Nanobody variants against a DUF3408 domain-containing protein

The target is a DUF3408 domain-containing protein from Bacteroidales, or possibly one domain of it: MSANVCREYPTPKRISAKIRRGTLEAYKQAFLVPAKLTDRRAVYLSRETQERADFVVRRLGDRDANLSSFVEHIVRAHLEDYAEEIEEWRNL

The starting binder is a nanobody of 120 residues, numbered sequentially rather than by an antibody scheme: QGQLVESGGGLVQPGGSLRLSCADAGDNIPFALMAWYRQAPGKERELVARIGFLMKPYYADFVKGRFTISRDNAKSTLYLQMNSLKPEDTAMYYCARRSLRSEPGEYDYWGQGTRVTVSA

Structure prediction before any mutation:
Amino acid sequence: MSANVCREYPTPKRISAKIRRGTLEAYKQAFLVPAKLTDRRAVYLSRETQERADFVVRRLGDRDANLSSFVEHIVRAHLEDYAEEIEEWRNL
Amino acid sequence: QGQLVESGGGLVQPGGSLRLSCADAGDNIPFALMAWYRQAPGKERELVARIGFLMKPYYADFVKGRFTISRDNAKSTLYLQMNSLKPEDTAMYYCARRSLRSEPGEYDYWGQGTRVTVSA
């Protein structure tokens, strides 16, 4: 991305504390709530990624949220956002 | 919480423009999937555009680059900029929101709609 493209992007205005707290609550509800996982299969993260994710879960997660639920929510969001493109790409 | 209010509809001539707004009266909309649907008389409701959970836009094929979906999370508002309007775009336009934890294909909230009429 060139510096000229960055200059065309609107400069974010200062965000109030109320809006920041609302954004945090929305983030928690999307990604940091527990999930019931059935028929689970293991996947592995690099140590650094796992430690960073676990820090987020411990600091911000709902009482029963854990690394697995956090990763599940993130991957699901990605797969839903890209579902149409993935289908198209599969047929290239 | 979760009440969606559309505005910005009206009567325009072919080739004209309108900007629809969808305000979330109860809260902000980050990390929710937001969509615009439309329904013409006698037809089924159809997707027009969507912003996904991670801000990725998607447009129905009939849009052909004429519409742009966007959202302003600070204002908790979803927009649909509609340019080069055609009589075929005449419909009620509905805003919808879905959380990631809802069942796929199920929207949690729908607005009451705003009417768009494109005629000479």
């Amino acid at each position: 991305m060139s510096a000229n493209v960055c200059r065309e992007y609107p400069t974010p205005k200062r965000i109030s504390a109320k809006i920041r707290r609302g954004t945090l609550e929305a983030y928690k509800q999307a990604f940091l709530v527990p999930a019931k996982l059935t028929d689970r299969r293991a996947v592995y993260l690099s140590r650094e990624t796992q430690e960073r994710a676990d820090f987020v879960v411990r600091r911000l997660g709902d009482r029963d949220a854990n690394l697995s639920s956090f990763v599940e929510h993130i991957v699901r969001a990605h797969l839903e956002d890209y579902a149409e493109e993935i289908e198209e790409w599969r047929n290239l | 919480q979760g009440q969606l209010v559309e505005s910005g509809g009206g009567l325009v001539q072919p080739g004209g423009s309108l900007r629809l707004s969808c305000a979330d009266a109860g809260d902000n909309i980050p990390f929710a999937l937001m969509a615009w649907y439309r329904q013409a008389p006698g037809k089924e409701r159809e997707l027009v555009a969507r912003i996904g959970f991670l801000m990725k836009p998607y447009y129905a094929d009939f849009v052909k680059g004429r519409f742009t979906i966007s959202r302003d999370n600070a204002k908790s508002t979803l927009y649909l900029q509609m340019n080069s309007l055609k009589p075929e775009d005449t419909a009620m336009y509905y805003c919808a929101r879905r959380s990631l934890r809802s069942e796929p294909g199920e929207y949690d909230y729908w607005g009451q709609g705003t009417r768009v009429t494109v005629s000479a």

The site is mostly helical. A largely nonpolar patch includes target Ala26, Tyr27, Phe31 and Ala77, with Val33 on a loop, while target Glu80, Asp81, Glu84 and Glu85 form an acidic stretch. The binder's CDR1 loop faces the nonpolar patch, CDR2 lies along the acidic stretch, and CDR3 reaches both. All structures and binding changes here come from a model's predictions for each variant, not from measurements.

What does Arg98Asn do in CDR3? It is predicted to diminish binding. Binder Arg98 forms a salt bridge with target Glu80, which the short, neutral asparagine cannot reproduce. The variant cannot be placed reliably on the target, so the lost charge pair is only a likely explanation. The starting design stays.

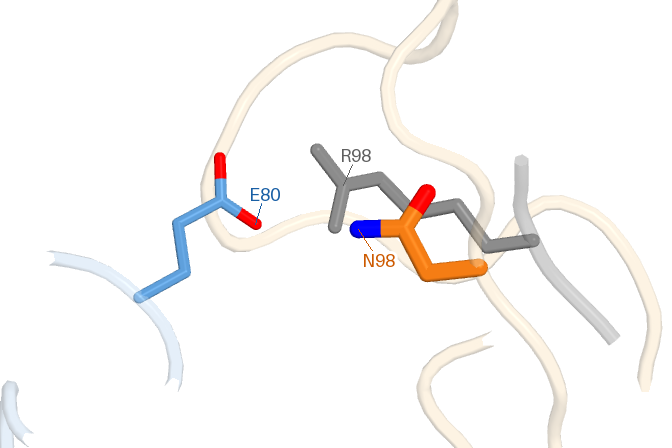
Arg98Asn beside target Glu80, with the old side chain in gray, the new one in orange and the target in blue. Here and below, any dashes link polar atoms that lie close in one sampled model; the discussion ignores those that don't recur across predictions.

How does Arg101Gln fare, further along the same loop? Predicted affinity is higher. The arginine rests against target Val33, and glutamine keeps that contact while adding a hydrogen bond to the backbone of target Ala30. A neutral amide seems well suited to this spot, where the arginine has no salt bridge to give up. The edit is carried forward.

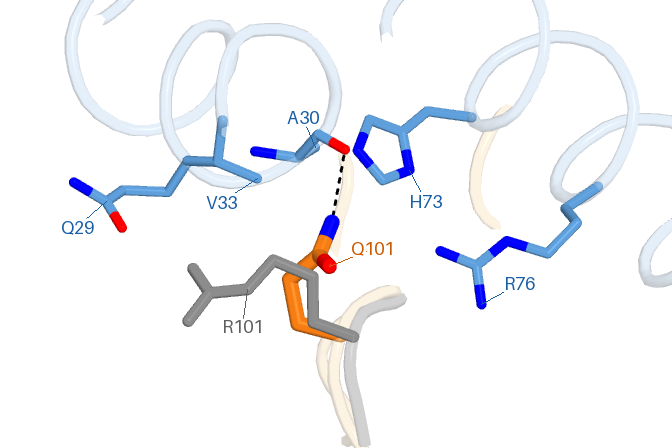
Arg101Gln with target Gln29, Ala30, Val33, His73 and Arg76.

What if Gln101Asn shortens that amide side chain? Predicted affinity is lower. Asparagine makes a hydrogen bond to target His73 but loses the contacts with target Ala30 and Val33. The chemical group is the same, so the difference probably lies in reach. Binder Gln101 stays.

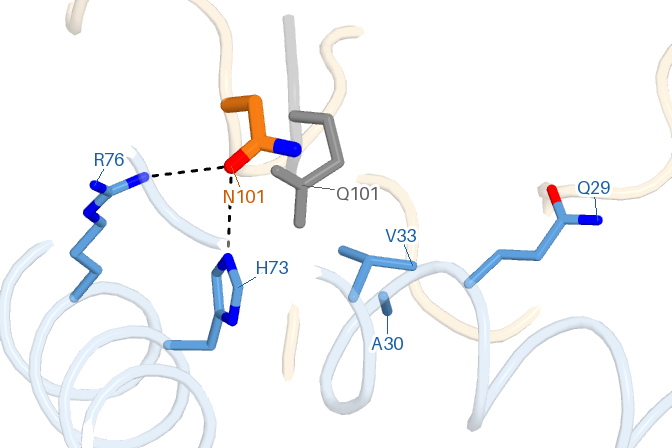
Gln101Asn near target Ala30, Val33 and His73.

What follows from Tyr58Phe in CDR2? Predicted affinity is about the same. Either ring lies against target Glu84, which suggests that the tyrosine's hydroxyl adds little. The best design so far keeps Tyr58.

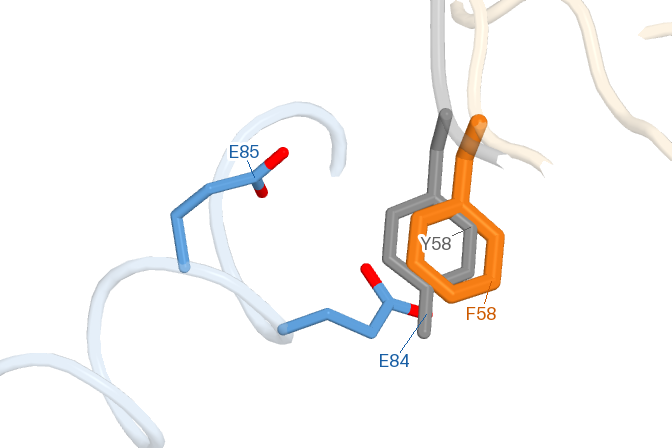
Tyr58Phe with target Glu84 and Glu85.

How does Arg98His compare with the best design so far? It is predicted to diminish binding sharply. Histidine still touches target Glu80 but, being shorter and mostly uncharged, forms no salt bridge. Other contacts shift too: binder Leu33 and Arg50 reach target Glu80, binder Phe31 replaces Pro30 against target Thr23, and binder Leu54 leaves target Ala77 and His78. This rearrangement may add to the cost, and the edit is dropped.

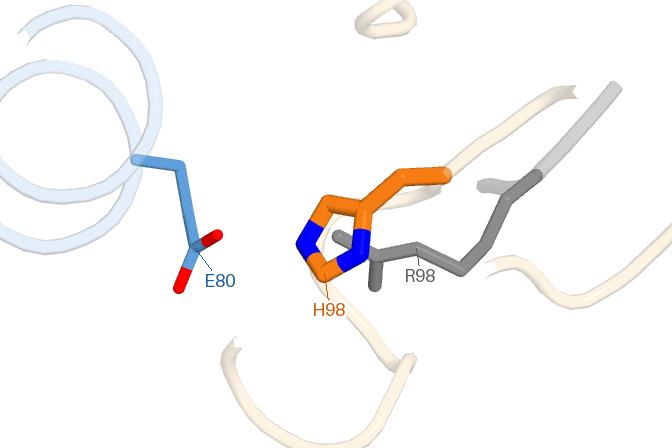
Arg98His next to target Glu80.

What happens when Tyr58Lys brings a positive charge to the acidic stretch? Predicted affinity is lower, so the tyrosine stays. Lysine keeps the contact with target Glu84 and adds a salt bridge to it, so the contacts do not explain the result. Since tyrosine and phenylalanine fare alike, the position may prefer an aromatic ring.

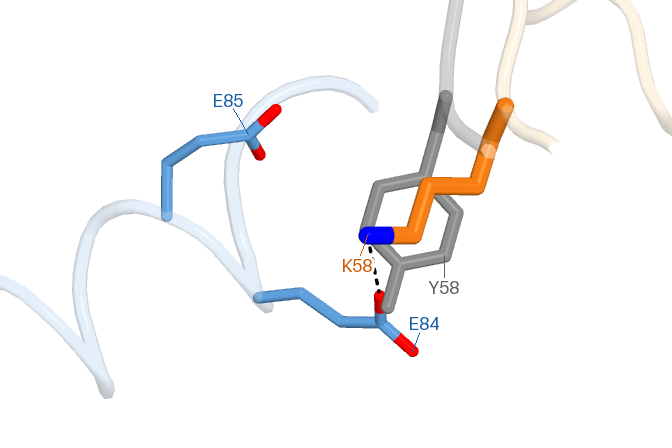
Tyr58Lys with target Glu84 and Glu85.

What is the effect of Leu54Val in CDR2? This step is predicted to diminish binding and is not kept. Leucine fits against target Ala77 and His78, whereas valine leans on target Asp81, with the backbone hydrogen bond to that residue intact. Binder Phe31 picks up target Thr23, but that apparently cannot make up for valine's shorter reach.

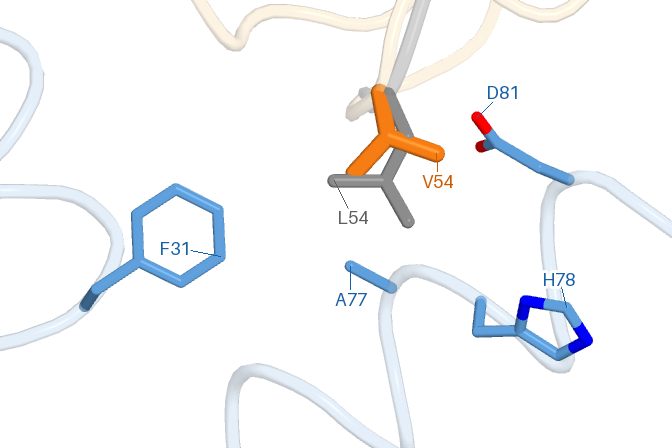
Leu54Val among target Phe31, Ala77, His78 and Asp81.

How does Gln101Met do, with a nonpolar side chain of similar length? Predicted affinity is lower. Methionine settles against target His73 in place of Ala30 and Val33, while binder Phe31 gains a contact with target Ala30. Methionine cannot donate the amide's hydrogen bond, which probably counts against it. Glutamine remains.

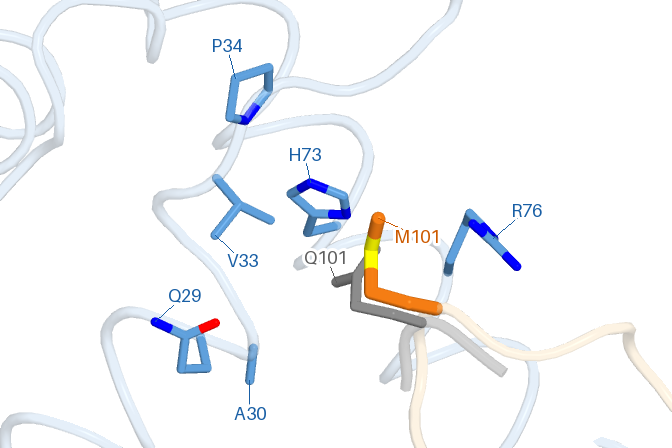
Gln101Met near target Ala30, Val33, Pro34 and His73.

What does Pro30Ala do in CDR1? It is predicted to boost binding and joins the best design so far. Proline sits against target Thr23 and Ala26, which alanine only grazes, but binder Leu54 now reaches target Phe31. Removing the rigid proline may let the binder settle differently, though the local contacts alone do not account for the gain.

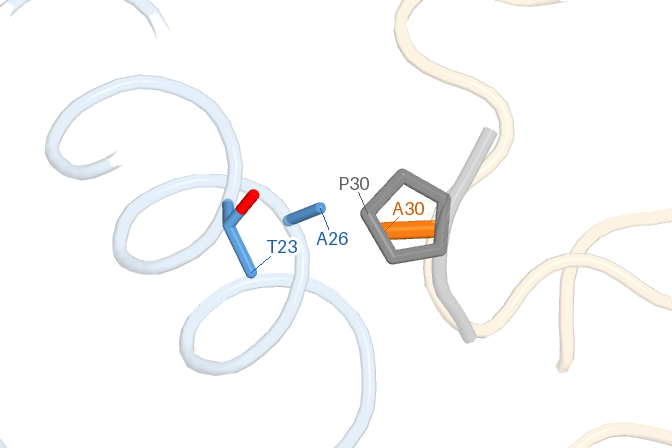
Pro30Ala with target Thr23 and Ala26.

What comes of Gly52Glu in CDR2? Predicted affinity is far lower, and the edit is dropped. The glycine lies just at the edge of contact with target Asp81. No dependable bound arrangement emerges for the variant, but a glutamate here would plausibly crowd the interface and be repelled by the acidic stretch.

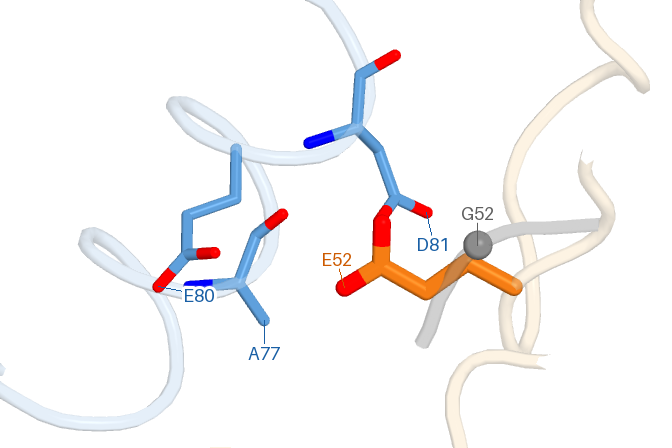
Gly52Glu laid onto the earlier design's pose, with target Ala77, Glu80 and Asp81.

What if Arg98Gly removes that CDR3 side chain altogether? It is predicted to diminish binding. Glycine has no lasting contact with the target, and binder Leu54 slips away from target Phe31 and His78. Asparagine, histidine and glycine all fall short of arginine, pointing to the value of a long, positive side chain opposite target Glu80. Binder Arg98 stays.

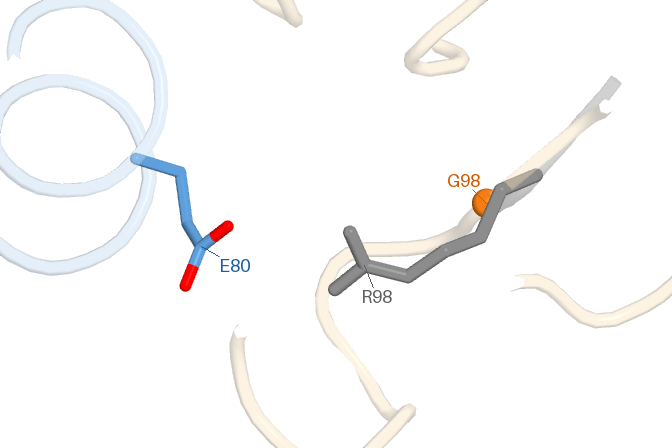
Arg98Gly beside target Glu80.

How does Met55Gly fare in CDR2? Predicted affinity is higher, and the edit is carried forward. Neither residue does more than brush target Asp81. The changes lie elsewhere, as binder Leu54 presses against target Asp81 and binder Gln101 against target His73. Glycine's flexible backbone may help the loop seat itself, which would make the benefit indirect.

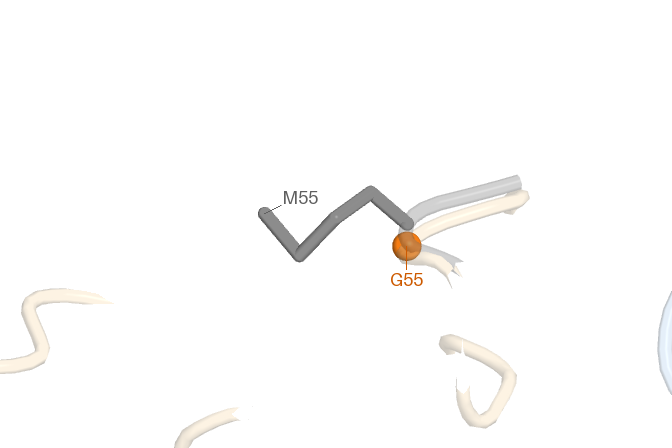
Met55Gly, with no target residue close enough to be drawn.

What about Pro57Leu, nearby in the loop? Predicted affinity is essentially unchanged. Proline skims target Glu85, and leucine finds no stable partner. Binder Gly55 gains a backbone hydrogen bond to target Asp81 while binder Leu54 stops pressing on that residue, perhaps an even trade. Proline stays.

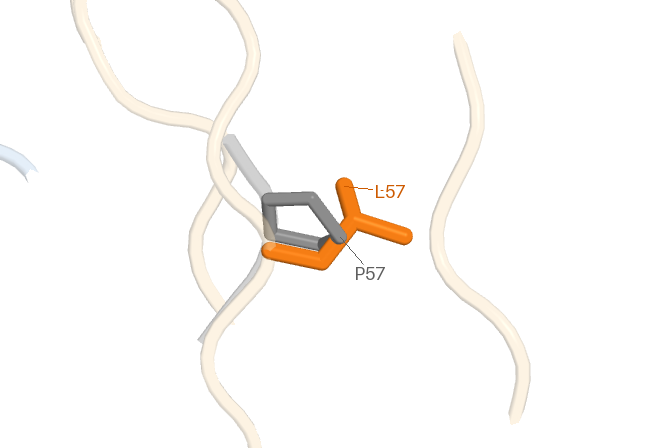
Pro57Leu, with no target residue near enough to show.

And Pro57Met, with an unbranched side chain? Predicted binding again holds level, and the edit is not kept. Methionine also fails to engage the target, and the same exchange occurs around target Asp81. The side chain at binder position 57 seems to matter little.

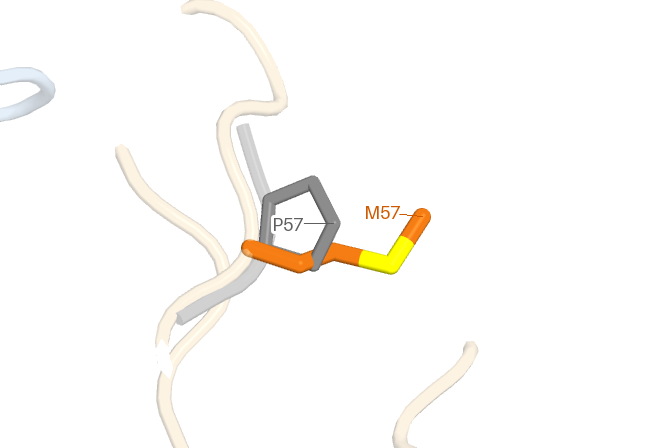
Pro57Met, with no target residue in drawing range.

What does Lys56Gly do in the same loop? It is predicted to diminish binding greatly. Lysine stretches along target Asp81, Tyr82 and Glu85 and forms a salt bridge with Glu85, while glycine scarcely meets Asp81. Binder Arg50 gains a hydrogen bond to the backbone of target Asp81, but binder Gln101 eases off target His73, and binder Asp61 approaches the like-charged target Glu88. Losing both lysine's length and its charge is the likely cause, and lysine is retained.

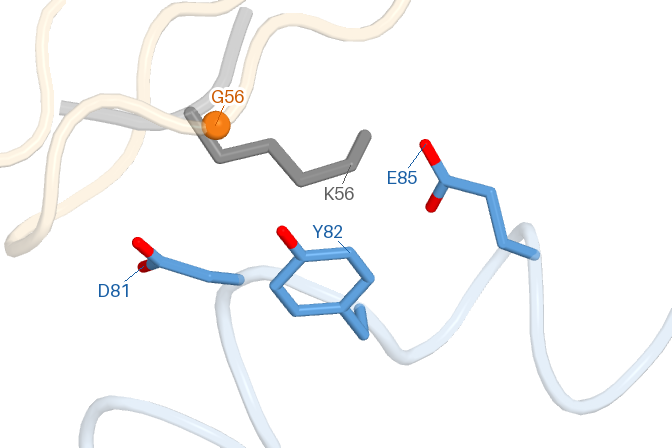
Lys56Gly with target Asp81, Tyr82 and Glu85.

How does a branched side chain do in Gln101Ile? Predicted affinity is lower. In the best design so far, glutamine touches target Val33 and His73 and makes hydrogen bonds to target His73 and the Ala30 backbone. Isoleucine makes only glancing contact with Val33 and His73, and its side chain cannot form hydrogen bonds. Glutamine stays, apparently offering both the reach and the polarity for this spot.

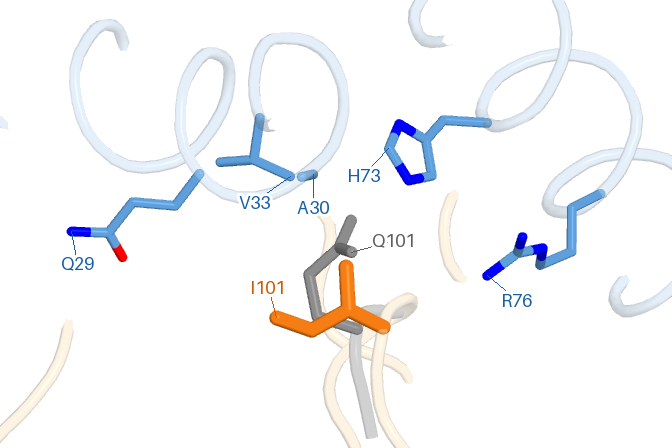
Gln101Ile near target Ala30, Val33 and His73.

What happens with Phe53Arg in CDR2? Predicted affinity is much lower, so phenylalanine remains. Its ring lies against target Ala77 and Glu80. Arginine keeps the Ala77 contact and the backbone hydrogen bond to target Asp81, and forms a salt bridge with Glu80, which binder Leu33 now touches too. However, binder Leu100 loses target Phe31, His73 and Arg76. The new charge pair seems to come at the expense of more valuable packing.

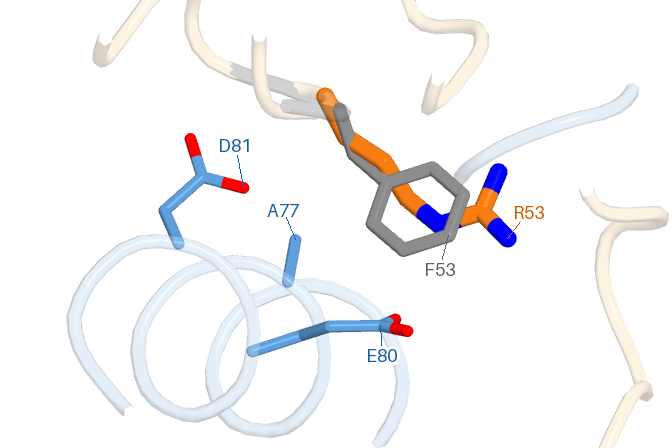
Phe53Arg with target Ala77, Glu80 and Asp81.

What is the effect of Phe31Leu in the binder's CDR1? It is predicted to diminish binding and is set aside. Leucine still meets target Tyr27 and Phe31 but trades target Ala26 for Ala30. Binder Asn28 also loses target Ala26, and binder Leu54 loses target Phe31. The broad aromatic ring probably fills this nonpolar patch better.

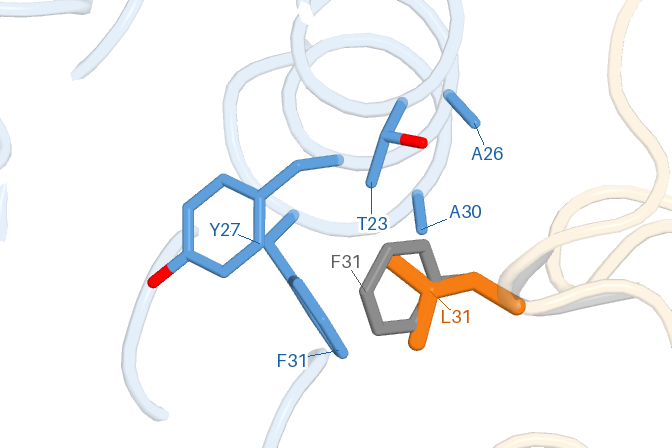
Binder Phe31Leu with target Thr23, Ala26, Tyr27, Ala30 and Phe31.

How does Leu54Ala fare? Predicted affinity is lower, and leucine stays. The backbone hydrogen bond to target Asp81 survives, but the packing against target Phe31, Ala77, His78 and Asp81 disappears. A new hydrogen bond from binder Asn28 to the backbone of target Gly22 does not compensate. As with valine, the side chain appears too short.

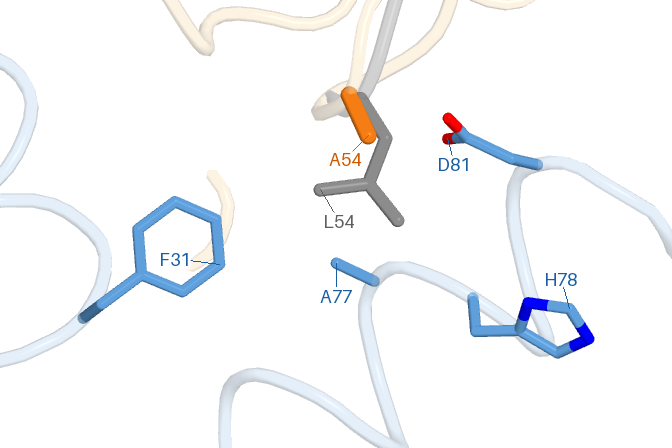
Leu54Ala among target Phe31, Ala77, His78 and Asp81.

Which design ranks highest overall? It carries Pro30Ala+Met55Gly+Arg101Gln, its predicted affinity is far higher than that of the start, and its interface is modelled with confidence. Its sequence is: QGQLVESGGGLVQPGGSLRLSCADAGDNIAFALMAWYRQAPGKERELVARIGFLGKPYYADFVKGRFTISRDNAKSTLYLQMNSLKPEDTAMYYCARRSLQSEPGEYDYWGQGTRVTVSA

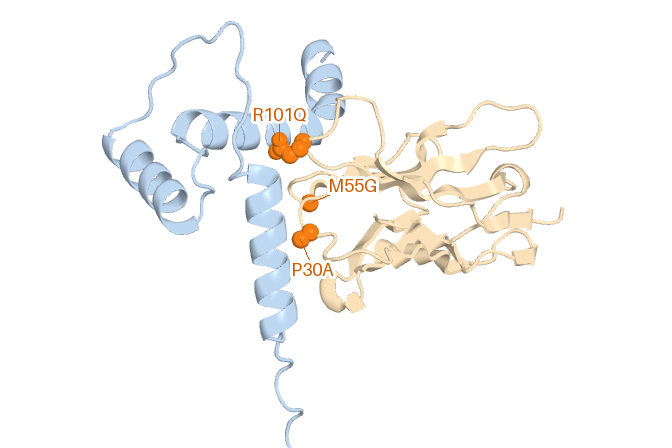
The whole final complex, with the target in pale blue, the binder in pale orange and the side chains that differ from the start as orange spheres.

What does this target want from a binder? Along the acidic stretch, the predictions favor long, positive side chains, with binder Lys56 at target Glu85 and binder Arg98 at target Glu80. In and beside the nonpolar patch, they favor aromatic rings at binder positions 31 and 53 and a leucine at 54. Glutamine suits binder position 101, where it reaches the backbone of target Ala30. Binder Arg50 pairs with target Glu84 and binder Leu100 covers target Phe31, His73, Arg76 and Ala77, though neither is varied here.

On the binder's periphery, the predictions favor alanine over proline at 30 and glycine over methionine at 55, accept tyrosine or phenylalanine at 58, and are indifferent to the edits at 57. They argue against shortening binder Leu54, stripping the side chains from 56 or 98, or putting glutamate in place of Gly52. They also argue against swapping the rings at 53 and 58 for positive charges: even on this acidic surface, an added salt bridge can come with lower predicted affinity.